# Substitutions in an antibody Fv designed against an EthD family reductase

Target, an EthD family reductase from Actinomycetes (possibly one domain): MVRFLVVYETPTDPAAFDEHYRQVHIPLAKKLPGLRRYTVSRDVAALRGEPFYLVAELDWDDMDALRAAFASPEGQATARDIAELVPDGGIRSMIFELNDA

Starting Fv: VH: EVQLVESGGGLVQPGGSLRLSCAASGFKLSVSAYHWVRQAPGKGLEWVASINTFVRASYYADSVKGRFTISADTSKNTAYLQMNSLRAEDTAVYYCARPNGAGFGYYFSRVYWGQGTLVTVSS VL: DIQMTQSPSSLSASVGDRVTITCRASQSIGIFLAWYQQKPGKAPKLLIYSADKLQSGVPSRFSGSRSGTDFTLTISSLQPEDFATYYCQQSYDAYWTFGQGTKVEIK

Co-folded model of the target and the binder:
């Protein structure tokens, strides 16, 4: 299992971000091939430091499945949408394998 | 300081082959996209090929498809352009371009450029 | 292919002039348009990315704008170092295309 984690800082215009994320970005990302799970945070609470505005987690069976999703037309459309969603930046993303502790 | 250095240009006869290299240094991540763009003498910029080393996909302009092959060695932070069946119209300065960071597609518009390497295809 | 039609091909201007260069895309490309400056014997230099965002270290006299598929680079007050060739470039898909260039010459 591999996870793509995306964290967003507080956007310049939170209302515009929320509307675009819900109406445009989520529908695009739901079409990603091989996607096993897609969760979006609610009511982020920071225990230390500044809170992230929104946390998204997307899971695939393995790294090859994730790469195929990113290379697909759906993956390219989702990647393009990031530039419209966060035109001023404030996004970080990472990919890692999941192992039981 | 990020830097791209192209090499491998030179004089070659029509029908010949040449391999260009683009050595990258100072970039944060070893996986990235590389782009080759050429400029014929007195002409504008023409995109040639791209590779994304994370998704392992390559793309080519119609003018070079079947003759040129883009590749990369992420352990050496180097991209390559293998040019076969060269024609006089391939004569150009060849630039390498690369973003400072890993993007998921080729749509990243913040790229760094090398200084170029000259390829001359002439009898 | 997405074609980028850039105009004018060349222009003459004096220091202090306002200069406007346009590019039209053959289809919708959203904000995926960059502007480059190139001086003879040098690699292209990024000025504007995402249609209207100023690259770090680029003077604020450069600006970009978008209206549908029409894109504009503006130099508000031309300086001696701005005499160069300018290119637009789309990065909407994997198959990049450039405008044919606009040479800005001293009058």
């Amino acid at each position: 299992m591999v996870r793509f984690l995306v964290v967003y800082e507080t956007p310049t215009d939170p209302a515009a971000f929320d509307e675009h994320y819900r109406q445009v970005h989520i529908p695009l990302a739901k079409k990603l091939p091989g996607l096993r799970r897609y969760t979006v945070s609610r009511d982020v609470a920071a225990l230390r430091g500044e809170p992230f505005y929104l946390v998204a987690e997307l899971d695939w069976d393995d790294m090859d499945a994730l790469r195929a999703a990113f290379a697909s037309p759906e993956g390219q459309a989702t990647a393009r949408d990031i530039a419209e969603l966060v035109p001023d930046g404030g996004i970080r993303s990472m990919i890692f394998e999941l192992n039981d502790a | 300081e990020v830097q791209l250095v192209e090499s491998g240009g030179g004089l070659v006869q029509p029908g010949g082959s040449l391999r260009l290299s683009c050595a990258a240094s100072g970039f944060k991540l070893s996986v990235s996209a590389y782009h080759w763009v050429r400029q014929a003498p007195g002409k504008g910029l023409e995109w040639v090929a791209s590779i994304n080393t994370f998704v392992r996909a390559s793309y080519y302009a119609d003018s070079v498809k079947g003759r040129f092959t883009i590749s990369a060695d992420t352990s050496k932070n180097t991209a390559y352009l293998q040019m076969n069946s060269l024609r006089a119209e391939d004569t150009a300065v060849y630039y390498c371009a690369r973003p400072n960071g890993a993007g998921f597609g080729y749509y990243f518009s913040r790229v760094y450029w090398g200084q170029g390497t000259l390829v001359t295809v002439s009898s | 292919d997405i074609q980028m039609t850039q105009s004018p091909s060349s222009l003459s201007a004096s220091v202090g002039d306002r200069v406007t260069i346009t590019c039209r895309a053959s289809q919708s490309i959203g904000i995926f348009l960059a502007w480059y400056q190139q001086k003879p014997g040098k690699a292209p230099k990024l000025l504007i990315y995402s249609a209207d965002k100023l690259q770090s270290g680029v003077p604020s006299r450069f600006s970009g704008s978008r209206s549908g598929t029409d894109f504009t680079l503006t130099i508000s007050s031309l300086q001696p170092e701005d005499f160069a060739t300018y290119y637009c470039q789309q990065s909407y898909d994997a198959y990049w295309t450039f405008g044919q260039g606009t040479k800005v010459e001293i009058k």

The site is mostly helical, spanning target M63 to A71 and Q76 to E84, with F4 and I95 on strands and P87 in a loop. Heavy-chain (HC) and light-chain (LC) residues are numbered sequentially along each chain; unprefixed residues are the target's. All structures and binding effects here are computed, not measured. The starting Fv is the first lead.

## Round 1: HC 56 R to D, HC 104 F to V, LC 92 Y to L

The variant with R to D at HC position 56, F to V at HC position 104 and Y to L at LC position 92 shows greatly reduced predicted binding. No reliable pose emerges. Originally, HC R56 lies near like-charged R67, HC F104 packs against F4 and F70, and LC Y92 against R80. Losing two aromatic rings may outweigh any charge relief.

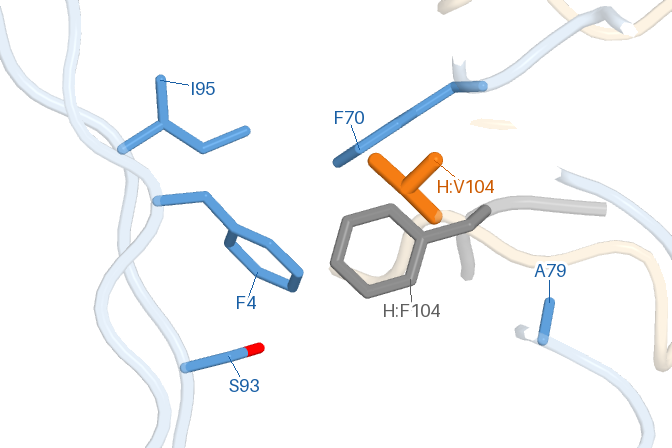
HC 104 F to V, overlaid on the earlier pose near F4, F70 and I95, with the old side chain gray, the new orange and target residues blue. Only one of the repeated predictions is pictured each time, with dashes for its possible hydrogen bonds; the text counts only contacts that most of the models share.

## Round 2: LC 93 D to R

With D to R at LC position 93, predicted binding probably deteriorates sharply. LC D93, in CDR-L3, has no stable target contact, yet the variant cannot be placed confidently. Repulsion from nearby R80 is one possible cause.

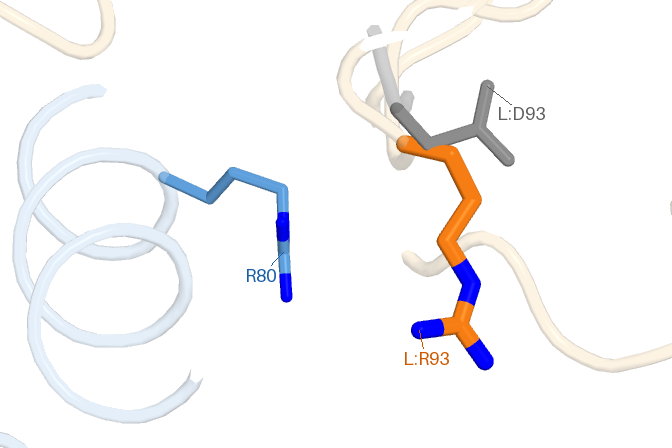
LC 93 D to R, with R80.

## Round 3: LC 32 F to P

Consider F to P at LC position 32, which tends to worsen modelled binding severely. The CDR-L1 ring rests on R80 and A83, whereas the variant has no dependable pose. Proline offers less surface and may distort the loop.

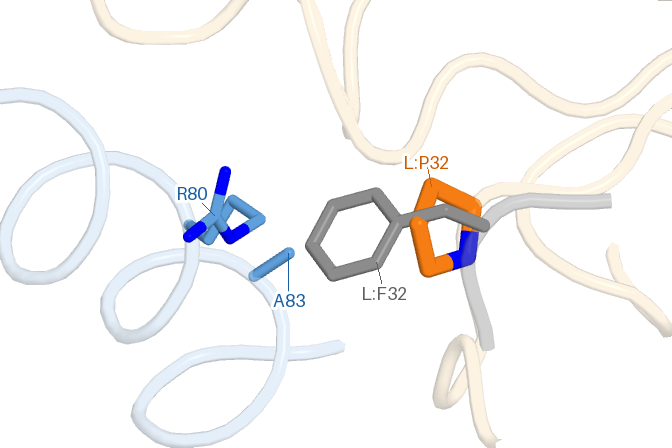
LC 32 F to P, overlaid on the earlier pose beside R80 and A83.

## Round 4: LC 32 F to M

The variant with F to M at LC position 32 looks, by prediction, like a worse binder than the current lead. Methionine still contacts R80 and A83, but HC F104 loses its backbone hydrogen bond to Q76. A flat, rigid ring may suit this surface better than a flexible chain.

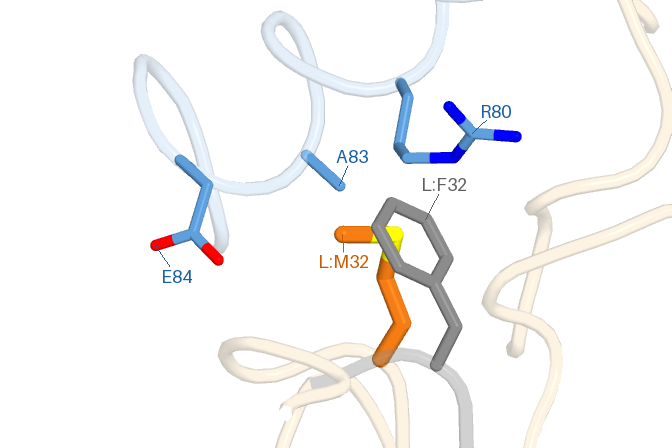
LC 32 F to M, with R80, A83 and E84.

## Round 5: LC 31 I to M, 92 Y to R, 93 D to E

Combining I to M at LC position 31, Y to R at 92 and D to E at 93 gives much weaker predicted binding. Without a credible pose, neither LC I31's contact with A83 nor LC Y92's with R80 has a clear replacement. Arginine facing R80 is a plausible, unisolated liability.

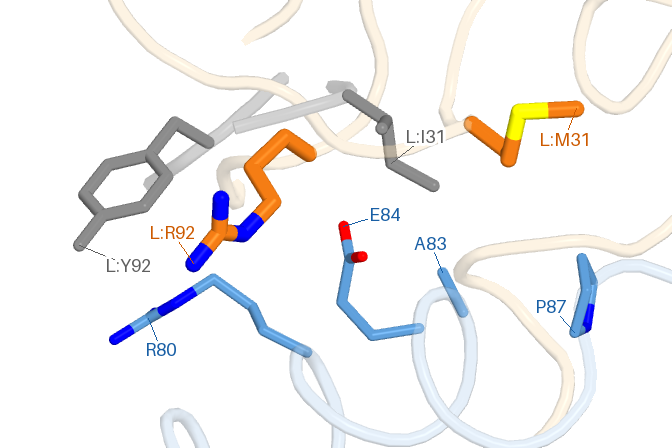
LC 31 I to M and 92 Y to R, with R80, A83, E84 and P87.

## Round 6: LC 31 I to F

With I to F at LC position 31, modelled binding probably deteriorates. Isoleucine touches A83, while phenylalanine reaches both A83 and E84. The wider contact does not explain the decline.

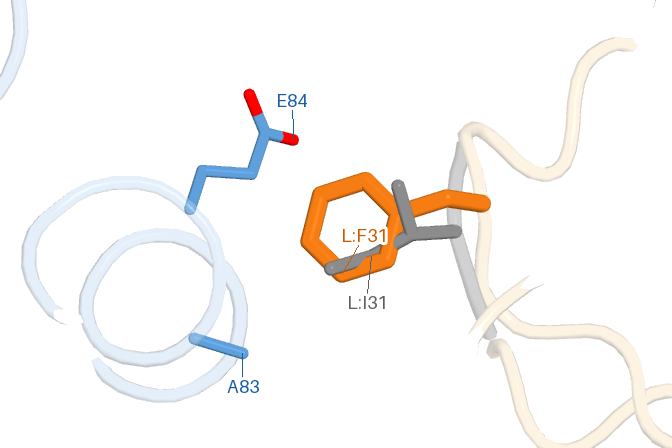
LC 31 I to F, with A83 and E84.

## Round 7: HC 55 V to Y, LC 30 G to R, LC 92 Y to Q

Consider V to Y at HC position 55, G to R at LC position 30 and Y to Q at LC position 92, which together greatly worsen predicted binding. The pose becomes uncertain. Beforehand, HC V55 sits against F70 and A71, and LC G30 makes no lasting contact. Crowding by tyrosine or losing the ring beside R80 could contribute.

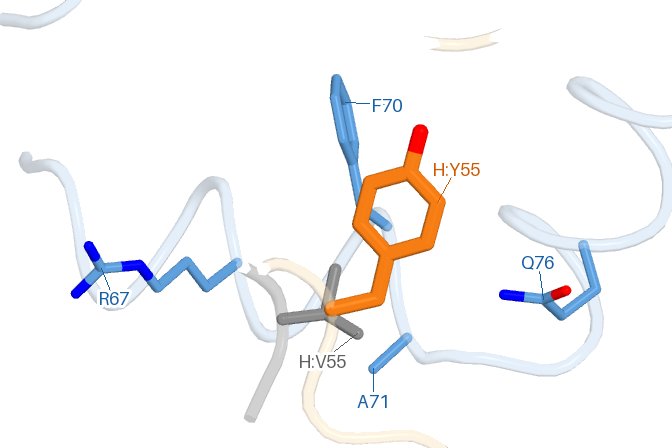
HC 55 V to Y, with R67, F70, A71 and Q76.

## Round 8: HC 106 Y to W

The variant with Y to W at HC position 106 looks like a better binder in the model and becomes the current lead. Tyrosine only grazes Q76, and tryptophan has no persistent target contact. However, HC F108 now packs against A79 and R80, while HC F104 loses its backbone bond to Q76. The larger ring may act indirectly by reshaping CDR-H3.

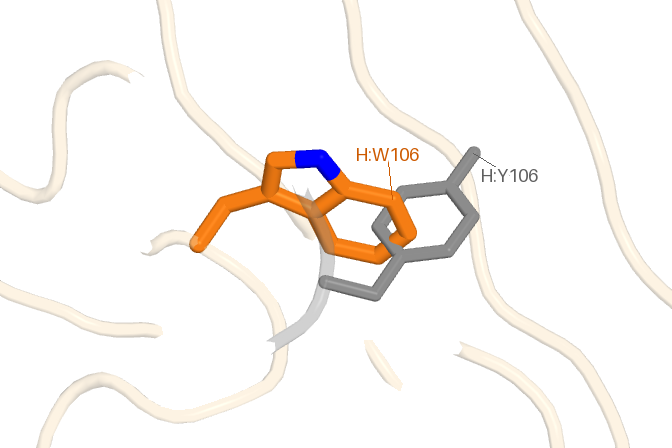
HC 106 Y to W, with no target residue close enough to draw.

## Round 9: LC 92 Y to E

The variant with Y to E at LC position 92 shows reduced predicted binding. A salt bridge to R80 replaces tyrosine's packing and backbone hydrogen bond there. HC F104 gains L66, but HC Y107 loses a hydrogen bond to R80, and HC F108 leaves A79 and R80. Charge pairing apparently cannot replace this aromatic network.

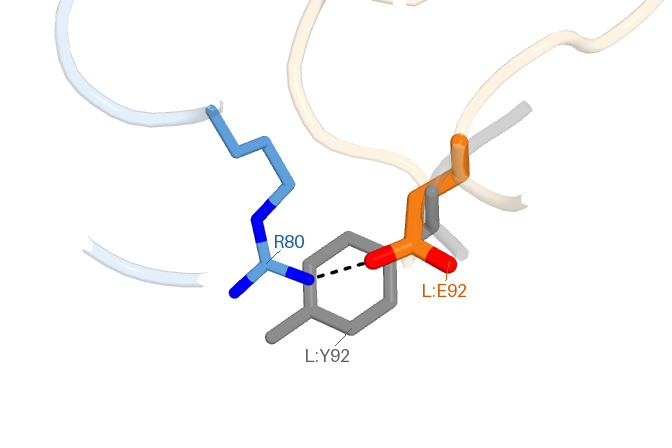
LC 92 Y to E, with R80.

## Round 10: HC 54 F to Y

With F to Y at HC position 54, computed binding probably deteriorates. This CDR-H2 residue keeps its backbone hydrogen bond to R67 but loses packing against M63, L66, F70 and I95. The added hydroxyl likely fits poorly in this nonpolar patch.

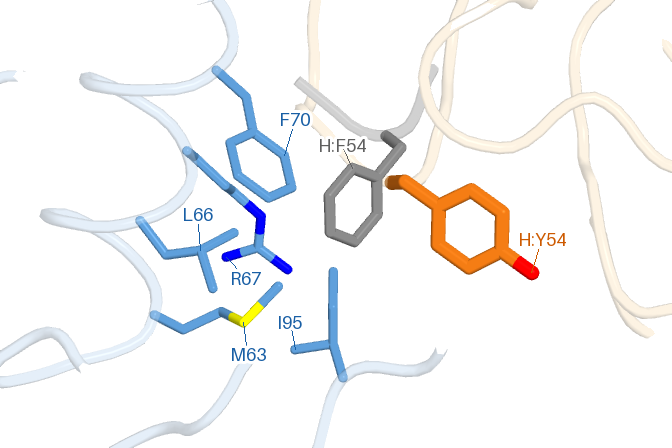
HC 54 F to Y, with M63, L66, R67, F70 and I95.

## Round 11: HC 29 L to F, 55 V to L, 57 A to V

Consider L to F at HC position 29, V to L at 55 and A to V at 57, which together tend to improve predicted binding. All three carry forward into the current lead. HC L55 keeps F70 but gives up A71, which HC V57 now brushes. HC position 29, in CDR-H1, has no stable contact before or after. These small shifts do not explain the gain, and no single substitution can be credited.

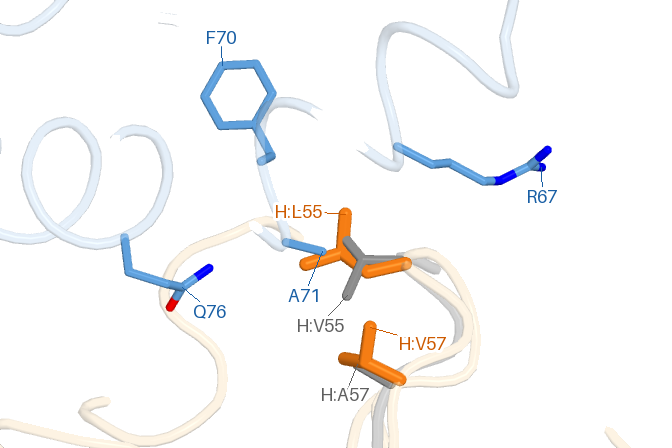
HC 55 V to L and 57 A to V, with R67, F70, A71 and Q76.

## Round 12: HC 104 F to L

The variant with F to L at HC position 104 looks like a worse binder than the current lead in the model. Phenylalanine spans F4, L66, F70 and I95; leucine retains only F4 and F70. The backbone bond to Q76 returns and HC Y107 packs against R80, but HC F108 loses A79 and R80. Leucine probably underfills the hydrophobic pocket.

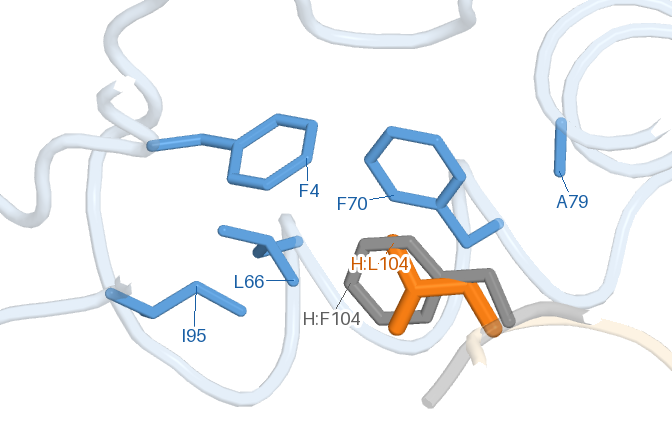
HC 104 F to L, with F4, L66, F70 and I95.

## Round 13: HC 56 R to H, 107 Y to K, 108 F to I

The variant with R to H at HC position 56, Y to K at 107 and F to I at 108 shows far weaker predicted binding. No trustworthy pose remains. In the current lead, HC R56 forms a salt bridge with D64, HC Y107 hydrogen-bonds to Q76 and R80, and HC F108 covers A79 and R80. All three roles are at risk, and lysine may repel R80.

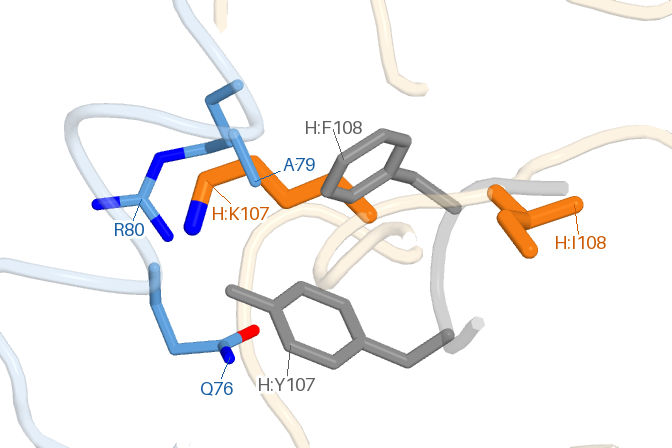
HC 107 Y to K and 108 F to I, overlaid on the earlier pose beside Q76, A79 and R80.

## Round 14: HC 54 F to Y, HC 108 F to L, LC 92 Y to R

With F to Y at HC position 54, F to L at HC position 108 and Y to R at LC position 92, modelled binding probably deteriorates steeply. HC Y54 keeps M63 and I95 but loses L66, and HC L108 disengages from A79 and R80. LC R92 packs against R80 and A83, bringing like charges together. The pose shifts, adding contacts with A71, R80 and D88, while HC F104 loses I95 and HC Y107 loses Q76. The damage may be cumulative.

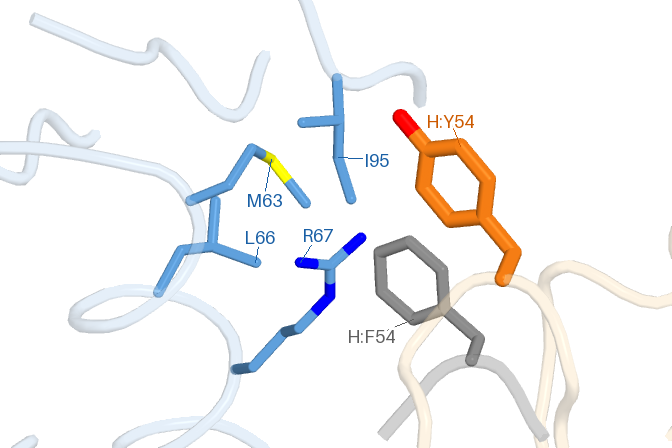
HC 54 F to Y, with M63, L66, R67 and I95.

## Round 15: HC 55 L to I, 57 V to P, 104 F to Y

Consider L to I at HC position 55, V to P at 57 and F to Y at 104, which together greatly worsen predicted binding. HC I55 adds A71 to its F70 contact, HC P57 loses its light touch on A71, and HC R56 stops packing against R67. HC Y104 keeps only F70, suggesting that the pocket resists a hydroxyl, although proline may also disturb CDR-H2.

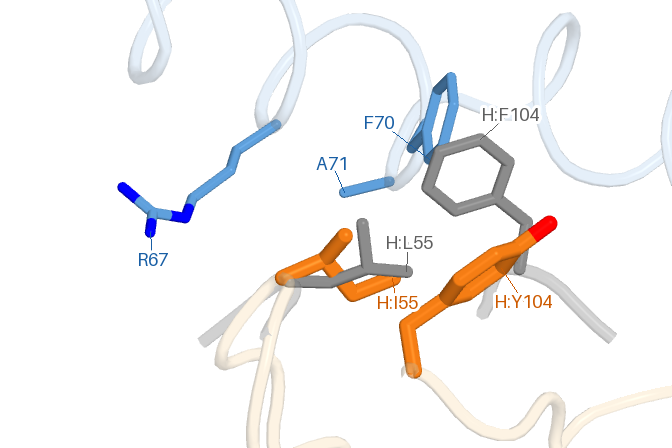
HC 104 F to Y and 55 L to I near R67, F70 and A71, with the old binder overlaid on the new pose.

## Final design and target preferences

The best design is the round 11 variant, carrying HC F29, L55, V57 and W106. It is predicted to bind far better than the starting Fv, with a confidently modelled interface.

Final Fv: VH: EVQLVESGGGLVQPGGSLRLSCAASGFKFSVSAYHWVRQAPGKGLEWVASINTFLRVSYYADSVKGRFTISADTSKNTAYLQMNSLRAEDTAVYYCARPNGAGFGWYFSRVYWGQGTLVTVSS VL: DIQMTQSPSSLSASVGDRVTITCRASQSIGIFLAWYQQKPGKAPKLLIYSADKLQSGVPSRFSGSRSGTDFTLTISSLQPEDFATYYCQQSYDAYWTFGQGTKVEIK

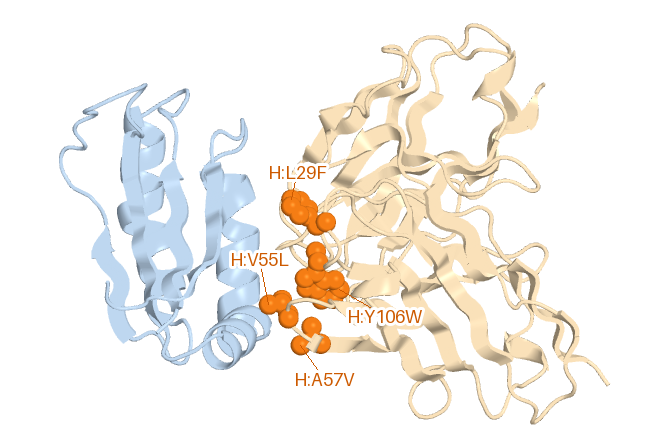
The final complex, with the target pale blue, the binder pale orange and side chains differing from the start as orange spheres.

The predictions favor phenylalanine at HC 54 and 104 to fill the nonpolar surface of F4, M63, L66, F70 and I95, with an aliphatic HC 55 against F70. HC R56 pairs with D64 despite neighboring R67, though it is never varied alone. Around R80, they favor aromatics at HC 107, HC 108, LC 32 and LC 92, with HC Y107 also hydrogen-bonding to Q76 and LC I31 resting on A83. Tryptophan at HC 106 appears to help indirectly.

The predictions disfavor hydroxyls or smaller side chains in the nonpolar pocket, added positive charge near R80, proline or methionine at LC 32, and phenylalanine at LC 31. Every variant that replaces LC Y92 fares worse, even one that gains a salt bridge.